# Tuning a nanobody against YycF

The target is the bacterial transcriptional regulatory protein YycF.

Target sequence: MAHILLIEDDPAVRDTFEIILNADGHNVTTAVDGRQGLALLRSTDVDLVLTDIIMPNCDGVEVIRELRKHADAPPVIAISGGARTSAANYLEVAKLLGAQQILSKPIGAMELLRSVADVLAAQPVK

Starting nanobody, numbered sequentially along the chain: QVQLQESGGGLVQAGGSLRLSCAASGTTFSSYSYGWYRQAPGKERELVAGIRRSGFTNYADSVKSRFTISRDNAKNTVYLQMNSLKPEDTAVYYCAASQRLLSDDAYWGQGTQVTVSS

Modelled complex:
Amino acid sequence: MAHILLIEDDPAVRDTFEIILNADGHNVTTAVDGRQGLALLRSTDVDLVLTDIIMPNCDGVEVIRELRKHADAPPVIAISGGARTSAANYLEVAKLLGAQQILSKPIGAMELLRSVADVLAAQPVK
Amino acid sequence: QVQLQESGGGLVQAGGSLRLSCAASGTTFSSYSYGWYRQAPGKERELVAGIRRSGFTNYADSVKSRFTISRDNAKNTVYLQMNSLKPEDTAVYYCAASQRLLSDDAYWGQGTQVTVSS
């Protein structure tokens, strides 16, 4: 069981992922954009951030960039929204993130849950 | 009030190793996340390594695989093992403690100088 912050601007995707994660026994806090996500992180202790990269306000790259400044940053799973017009942005995002994993939409329930489990179980090996 | 005291800095040849220690007092050690930051002359302070209450660690890209952060809850101490040191690692190293992510309320030590000669 973990506390997950889900940052996703599409309400249907957000609701679906929340249901899947709750059904697996996780506690989910949701945010509609990166600004709300960062504000929640200041008041809520989370174990994992699951964020969409392409969003209209305060995108997921901005969230990850801010988190990387802090010793207590949680691990991050980044979701690529399939922005076909920005292939170079995908590569740059992967490079900047240092994210534990990248997921491409559409994402099945088992793929989402496996990614979360892998990230929560992972410890850095020296 | 949390008080942090760093030790273990010094002069070392490139390729060498140092272990920094950060002793915490005045609080419940296990309720905090800890980090090592560094500041070289004329540069902004930057994160080197962090360790959460959960034990999850993160590292700046420039030190990944060379540095290891750890914590010993029994000794109220955080360590930074620094291997394969480079002249670019020369800086004052600071220990920091926080209870909340992105908190303005972080506690800082006084810093310890690390100098890596070529």
């Amino acid at each position: 069981m973990a506390h997950i912050l889900l940052i996703e601007d599409d309400p249907a995707v957000r609701d679906t992922f929340e249901i899947i994660l709750n059904a697996d026994g996780h506690n989910v806090t949701t945010a509609v954009d990166g600004r709300q996500g960062l504000a929640l992180l200041r008041s809520t202790d989370v174990d994992l951030v699951l964020t969409d990269i392409i969003m209209p306000n305060c995108d997921g790259v901005e969230v990850i960039r801010e988190l990387r400044k802090h010793a207590d940053a949680p691990p991050v799973i980044a979701i690529s929204g399939g922005a076909r017009t920005s292939a170079a942005n995908y590569l740059e995002v992967a490079k900047l993130l240092g994210a534990q994993q990248i997921l491409s939409k559409p994402i099945g329930a088992m793929e989402l849950l496996r990614s979360v489990a892998d990230v929560l179980a992972a410890q850095p090996v020296k | 009030q949390v008080q942090l005291q760093e030790s273990g800095g010094g002069l070392v040849q490139a390729g060498g190793s140092l272990r920094l220690s950060c002793a915490a007092s005045g609080t419940t050690f296990s309720s905090y996340s800890y980090g090592w930051y560094r500041q070289a002359p004329g540069k902004e302070r930057e994160l080197v390594a962090g360790i959460r209450r959960s034990g999850f660690t993160n590292y700046a890209d420039s030190v990944k695989s060379r540095f290891t952060i750890s914590r010993d809850n029994a000794k109220n101490t955080v360590y930074l093992q620094m291997n394969s040191l480079k002249p670019e690692d020369t800086a004052v190293y600071y220990c920091a403690a926080s209870q909340r992510l992105l908190s303005d309320d972080a506690y800082w030590g006084q810093g310890t100088q690390v100098t890596v000669s070529s």

All structures and binding outcomes here are computed, not measured in a laboratory.

## Candidate 1

With Gly35Phe + Asn58Trp in place, predicted binding falls sharply. In the starting binder, Gly35 in CDR1 grazes target Ala71, and Asn58 in CDR2 hydrogen-bonds to that residue's backbone. The variant has no reliable pose, perhaps because two large rings cannot fit there. The start remains the running best.

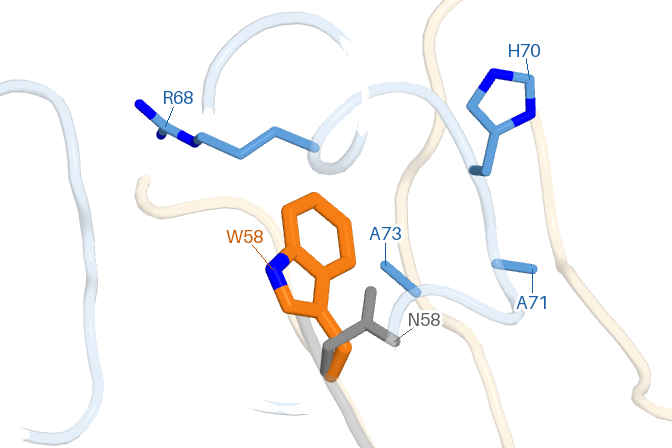
Asn58Trp, overlaid on the earlier pose near target Arg68, His70 and Ala71, with the old side chain gray, the new one orange and target residues blue. Each close-up shows one of several predicted models, with close polar atoms joined by dashes; only those that persist from model to model count as bonds in the text.

## Candidate 2

The binder receives Arg53Gly + Phe56Arg, and the predicted outcome is a steep decline. These CDR2 substitutions remove a salt bridge to target Asp45 and a ring resting on target Pro74, Pro75 and Gln100. No convincing complex emerges, and either loss could be responsible. Both substitutions are dropped.

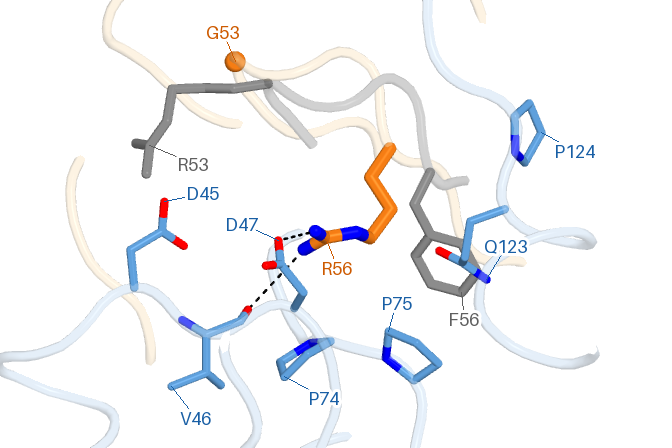
Arg53Gly + Phe56Arg beside target Asp45, Pro74 and Pro75.

## Candidate 3

Arg53Thr + Leu101Asn is expected to improve binding. In CDR3, Leu101 lay against target Leu41, Leu67, Asp72 and Pro74. Asn101 still meets Leu41 and Pro74 and hydrogen-bonds to the target backbone at Val46 and Asp72, while binder Ser103 gains a backbone hydrogen bond to Asp72.

An amide may suit this spot because it can pair with exposed backbone groups. Thr53 gives up the salt bridge to target Asp45, which therefore seems dispensable. The pair becomes the running best.

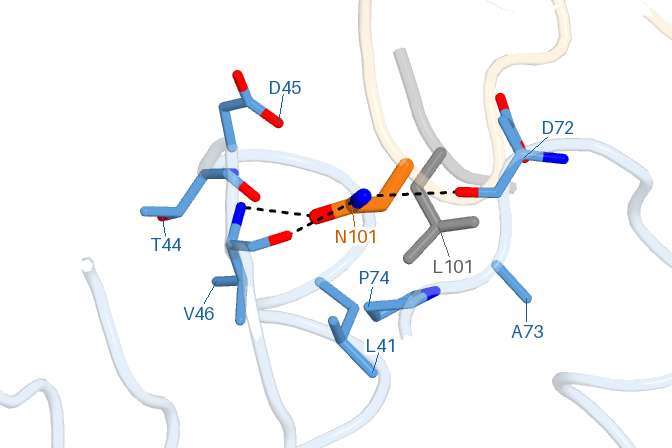
Leu101Asn among target Leu41, Val46, Asp72 and Pro74.

## Candidate 4

Relative to the running best, Gly50Arg + Tyr59His is predicted to disfavor complex formation. In CDR2, Gly50 only brushed target Ala71, whereas Arg50 forms salt bridges with target Asp45 and Asp72. However, the pose shifts, binder Tyr37 loses target Ala71, and binder position 59 loses its backbone hydrogen bond to target Arg68. New salt bridges may not repay such a rearrangement. The pair is discarded.

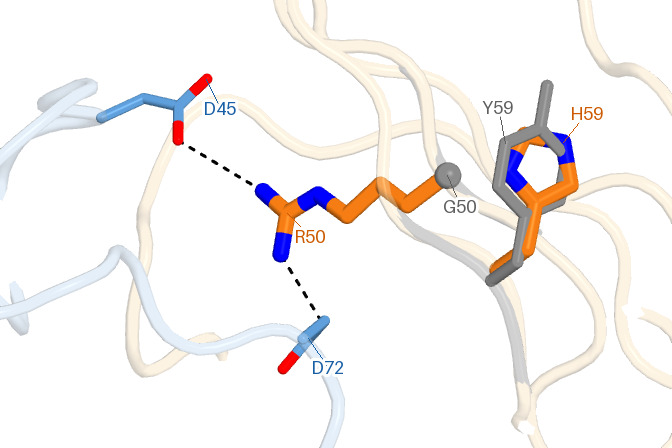
Gly50Arg + Tyr59His with target Asp45 and Asp72, the old binder overlaid on the new pose.

## Candidate 5

With Arg52Lys + Asn101Met in place, modelled binding drops steeply. Binder Arg52 and Asn101 both hydrogen-bonded to the target backbone at Val46 and Asp72, and the variant cannot be placed reliably. Lysine keeps the charge but lacks arginine's broad hydrogen-bonding group, and methionine has no amide, so either could undo that network. Neither is kept.

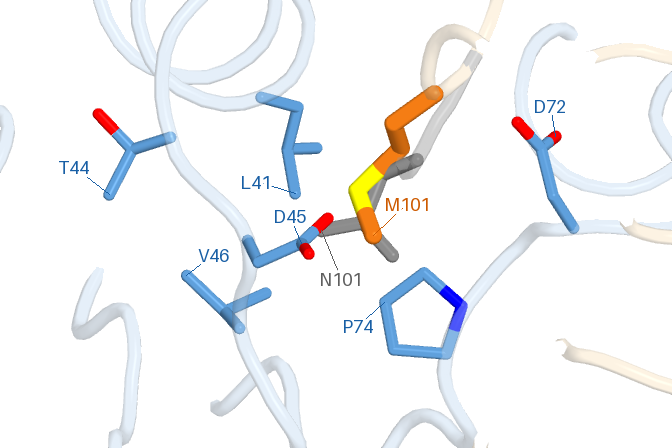
Asn101Met near target Leu41, Val46 and Asp72.

## Candidate 6

The next change is Ser98Asp + Arg100Leu, and the computed result is a decline in binding. In CDR3, Ser98 hydrogen-bonded to target Asp72, whereas Asp98 sets a negative charge against that carboxylate. Binder position 100 only skims the target before and after, making repulsion the likelier cause. The running best stands.

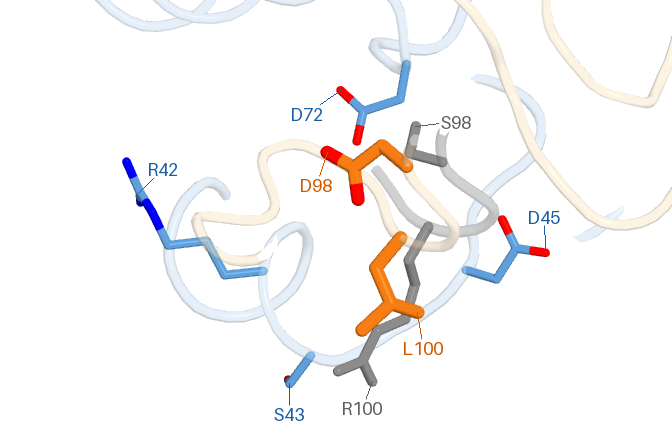
Ser98Asp + Arg100Leu facing target Arg42, Asp45 and Asp72.

## Candidate 7

Gly50Ile + Asn101Ile is expected to weaken binding. Binder Ile50 presses on target Asp72. Ile101 trades the amide's hydrogen bonds for wider packing and main-chain bonds to target Leu41 and Thr44. The pose moves and binder Tyr37 again leaves target Ala71, suggesting that bulk at position 50 displaces the nanobody. The pair is set aside.

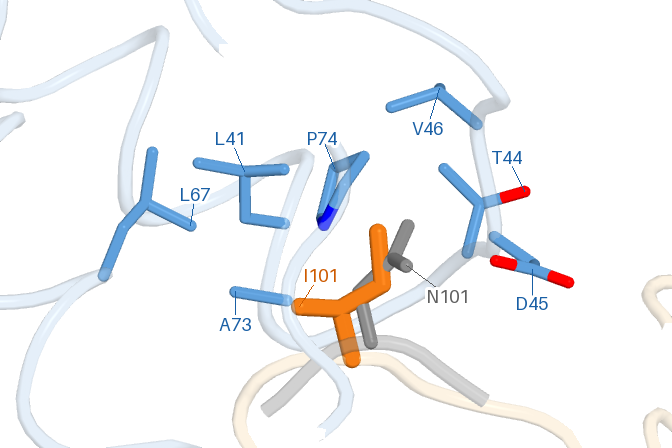
Asn101Ile among target Leu41, Thr44, Val46 and Pro74.

## Candidate 8

Against the running best, Asn58Glu + Leu102His is predicted to strongly disfavor the complex. Binder Asn58 bonded to the backbone of target Ala71, while Leu102 in CDR3 nestled among target Leu41, Arg42, Leu67 and His70. No dependable pose remains. Histidine may be too polar for that partly greasy patch, and glutamate cannot donate a hydrogen bond as asparagine does. Neither carries forward.

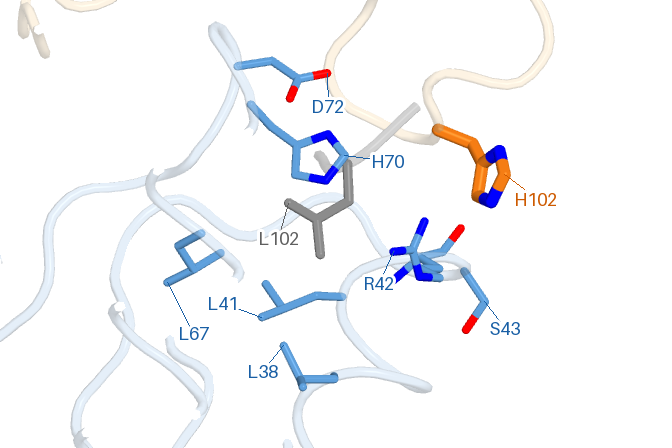
Leu102His, overlaid on the earlier pose, with target Leu41, Arg42, Leu67 and His70.

## Candidate 9

With Ser54Thr + Phe56Asn in place, computed binding falls sharply. In CDR2, Ser54 made only glancing contact with target Gln123, but Phe56 covered target Pro74, Pro75 and Gln100. The variant's placement is uncertain. Aromatic rings stack well on prolines, so the missing ring is the stronger suspect. Both substitutions are dropped.

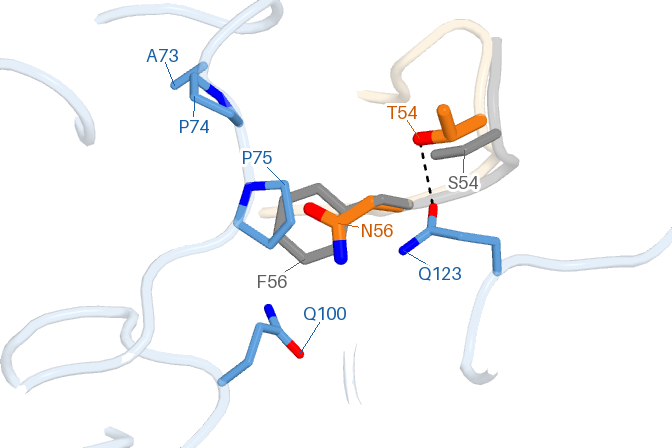
Ser54Thr + Phe56Asn near target Pro74, Pro75, Gln100 and Gln123.

## Candidate 10

The binder takes Phe56Asn + Arg100His, and the predicted outcome is a large decline. Again there is no trustworthy pose. Binder Arg100 was only at the fringe of the interface, so two candidates now point to the loss of Phe56 from the target's prolines, although neither isolates it. The running best is unchanged.

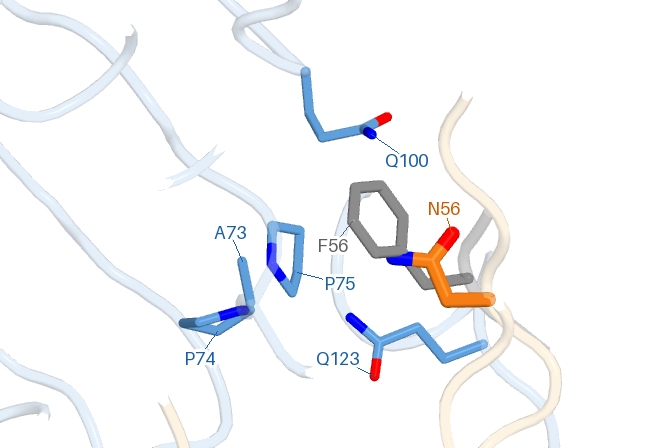
Phe56Asn opposite target Pro74, Pro75 and Gln100.

## Candidate 11

Ser33Gly + Ser103Arg is expected to weaken binding greatly. Both binder serines met target Asp72, Ser33 in CDR1 through packing and Ser103 in CDR3 through its backbone. Arginine might seem a natural partner for aspartate, yet no clear binding mode results. Crowding or a looser CDR1 could be the cause. Neither is retained.

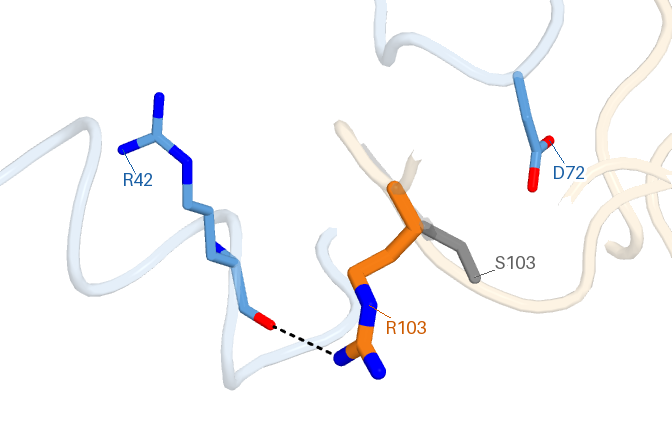
Ser103Arg near target Arg42 and Asp72.

## Candidate 12

Relative to the running best, Ser33Gly + Ser54Asn strongly disfavors the modelled complex. Binder Ser33 leaned on target Asp72, and Ser54 hardly reached target Gln123. The variant finds no secure pose, which such modest contacts do not readily explain, though the recurrence of Ser33Gly makes it suspect. The pair is discarded.

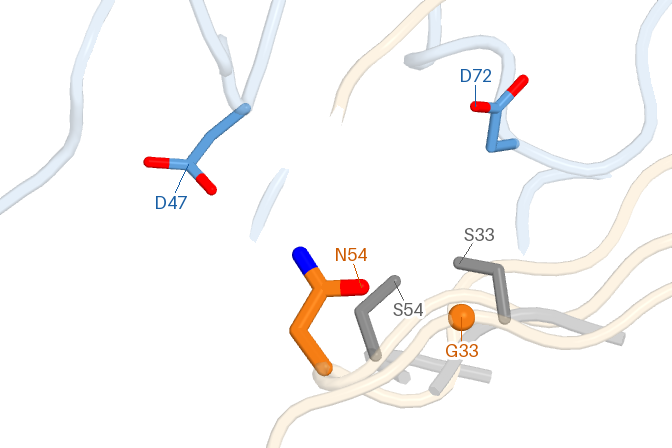
Ser33Gly + Ser54Asn with target Asp47 and Asp72.

## Candidate 13

With Tyr59Thr + Ser98Leu in place, predicted binding rises. Binder position 98 exchanges its hydrogen bond to target Asp72 for packing against Ala71 and Asp72, and binder Asn58 gains a bond to the backbone of target His70. Thr59 only brushes target Arg68, and binder Ser33 and Tyr37 lose their contacts. Nonpolar cover over Ala71 may outweigh those losses. This is the new running best.

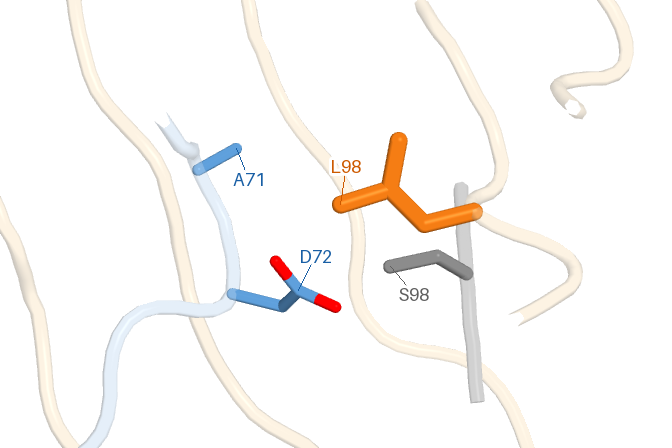
Ser98Leu beside target Ala71 and Asp72.

## Candidate 14

The change is Ile51Val + Leu98Ile, and the computed outcome is improved binding. In CDR2, position 51 scarcely touches target Ala71 with either side chain. Ile98 keeps Ala71 but releases target Asp72, against which binder Ser33 and Leu102 now settle. Isoleucine's different branching may leave its neighbors more room, though Val51 could contribute. Both carry forward.

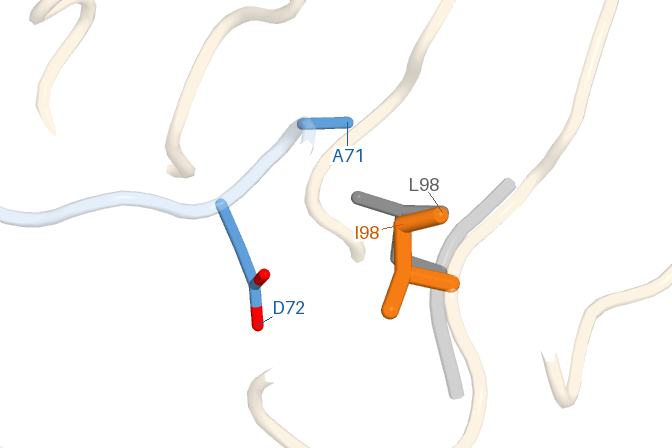
Leu98Ile next to target Ala71 and Asp72.

## Candidate 15

Phe56Val + Ser103His is expected to weaken binding severely. Binder Phe56 spanned target Pro74, Pro75, Gln100 and Gln123, while Ser103 merely grazed target His70. No reliable pose survives. Valine is nonpolar but small, suggesting that this surface needs breadth as well as hydrophobicity, although His103 may share the blame. The running best stands.

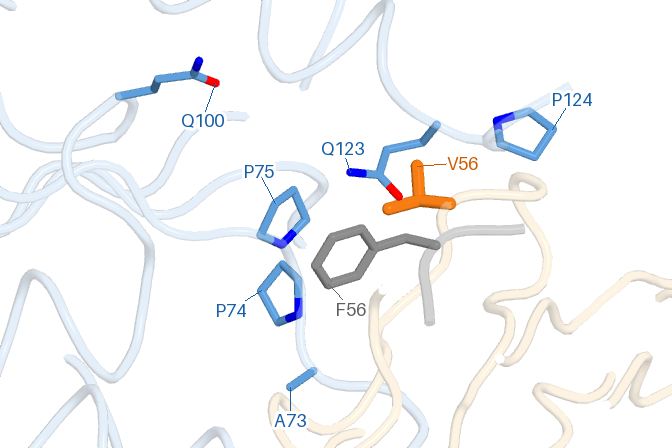
Phe56Val facing target Pro74, Pro75, Gln100 and Gln123.

## Candidate 16

Compared with the running best, Gly50Lys + Asn58Leu is predicted to disfavor complex formation. Unlike glycine, binder Lys50 reaches target Asp45 and Asp72 to form salt bridges. Leu58 rests on Asp72 but forfeits asparagine's hydrogen bonds to target Arg68 and His70. The pose shifts, as in every candidate that enlarges position 50. Neither substitution is kept.

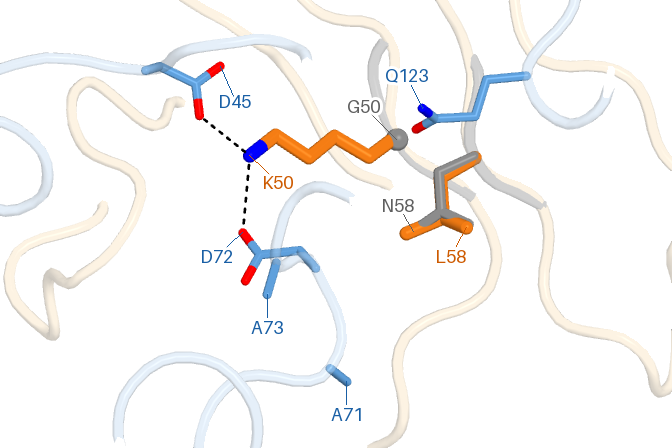
Gly50Lys + Asn58Leu near target Asp45, Ala71 and Asp72, the old binder overlaid on the new pose.

## What this target wants

The best design is candidate 14, which carries Ile51Val + Arg53Thr + Tyr59Thr + Ser98Ile + Leu101Asn relative to the start. It is predicted to bind far better, with a confidently modelled interface.

Final sequence: QVQLQESGGGLVQAGGSLRLSCAASGTTFSSYSYGWYRQAPGKERELVAGVRTSGFTNTADSVKSRFTISRDNAKNTVYLQMNSLKPEDTAVYYCAAIQRNLSDDAYWGQGTQVTVSS

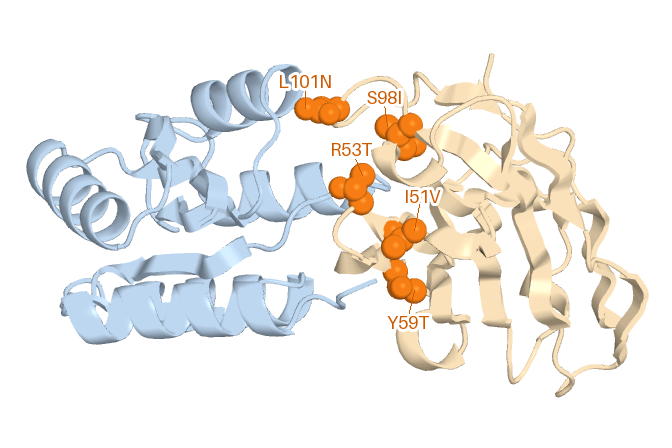
The final complex, with the target pale blue, the binder pale orange and side chains that differ from the start as orange spheres.

The predictions favor three nonpolar contacts from the binder: a broad aromatic ring at 56 over target Pro74 and Pro75, a branched aliphatic side chain at 98 against target Ala71, and leucine at 102 beside target Leu41 and Leu67.

They also favor polar side chains that grip the target's backbone. In the final model, binder Arg52 bonds to target Val46 and Asp72, Asn58 to target Arg68 and His70, and Asn101 to target Leu41 and Thr44. Two framework residues, never varied, add support: Leu47 lies against target His70 and Ala71, and Asp61 pairs with target Arg68.

Because substitutions came in pairs, the preference at each position is an inference. With that caution, the predictions argue against bulk at binder position 50, glycine at 33, negative charge at 98 and losing the ring at 56. They favor close fit and backbone hydrogen bonds over added salt bridges to target Asp45 and Asp72.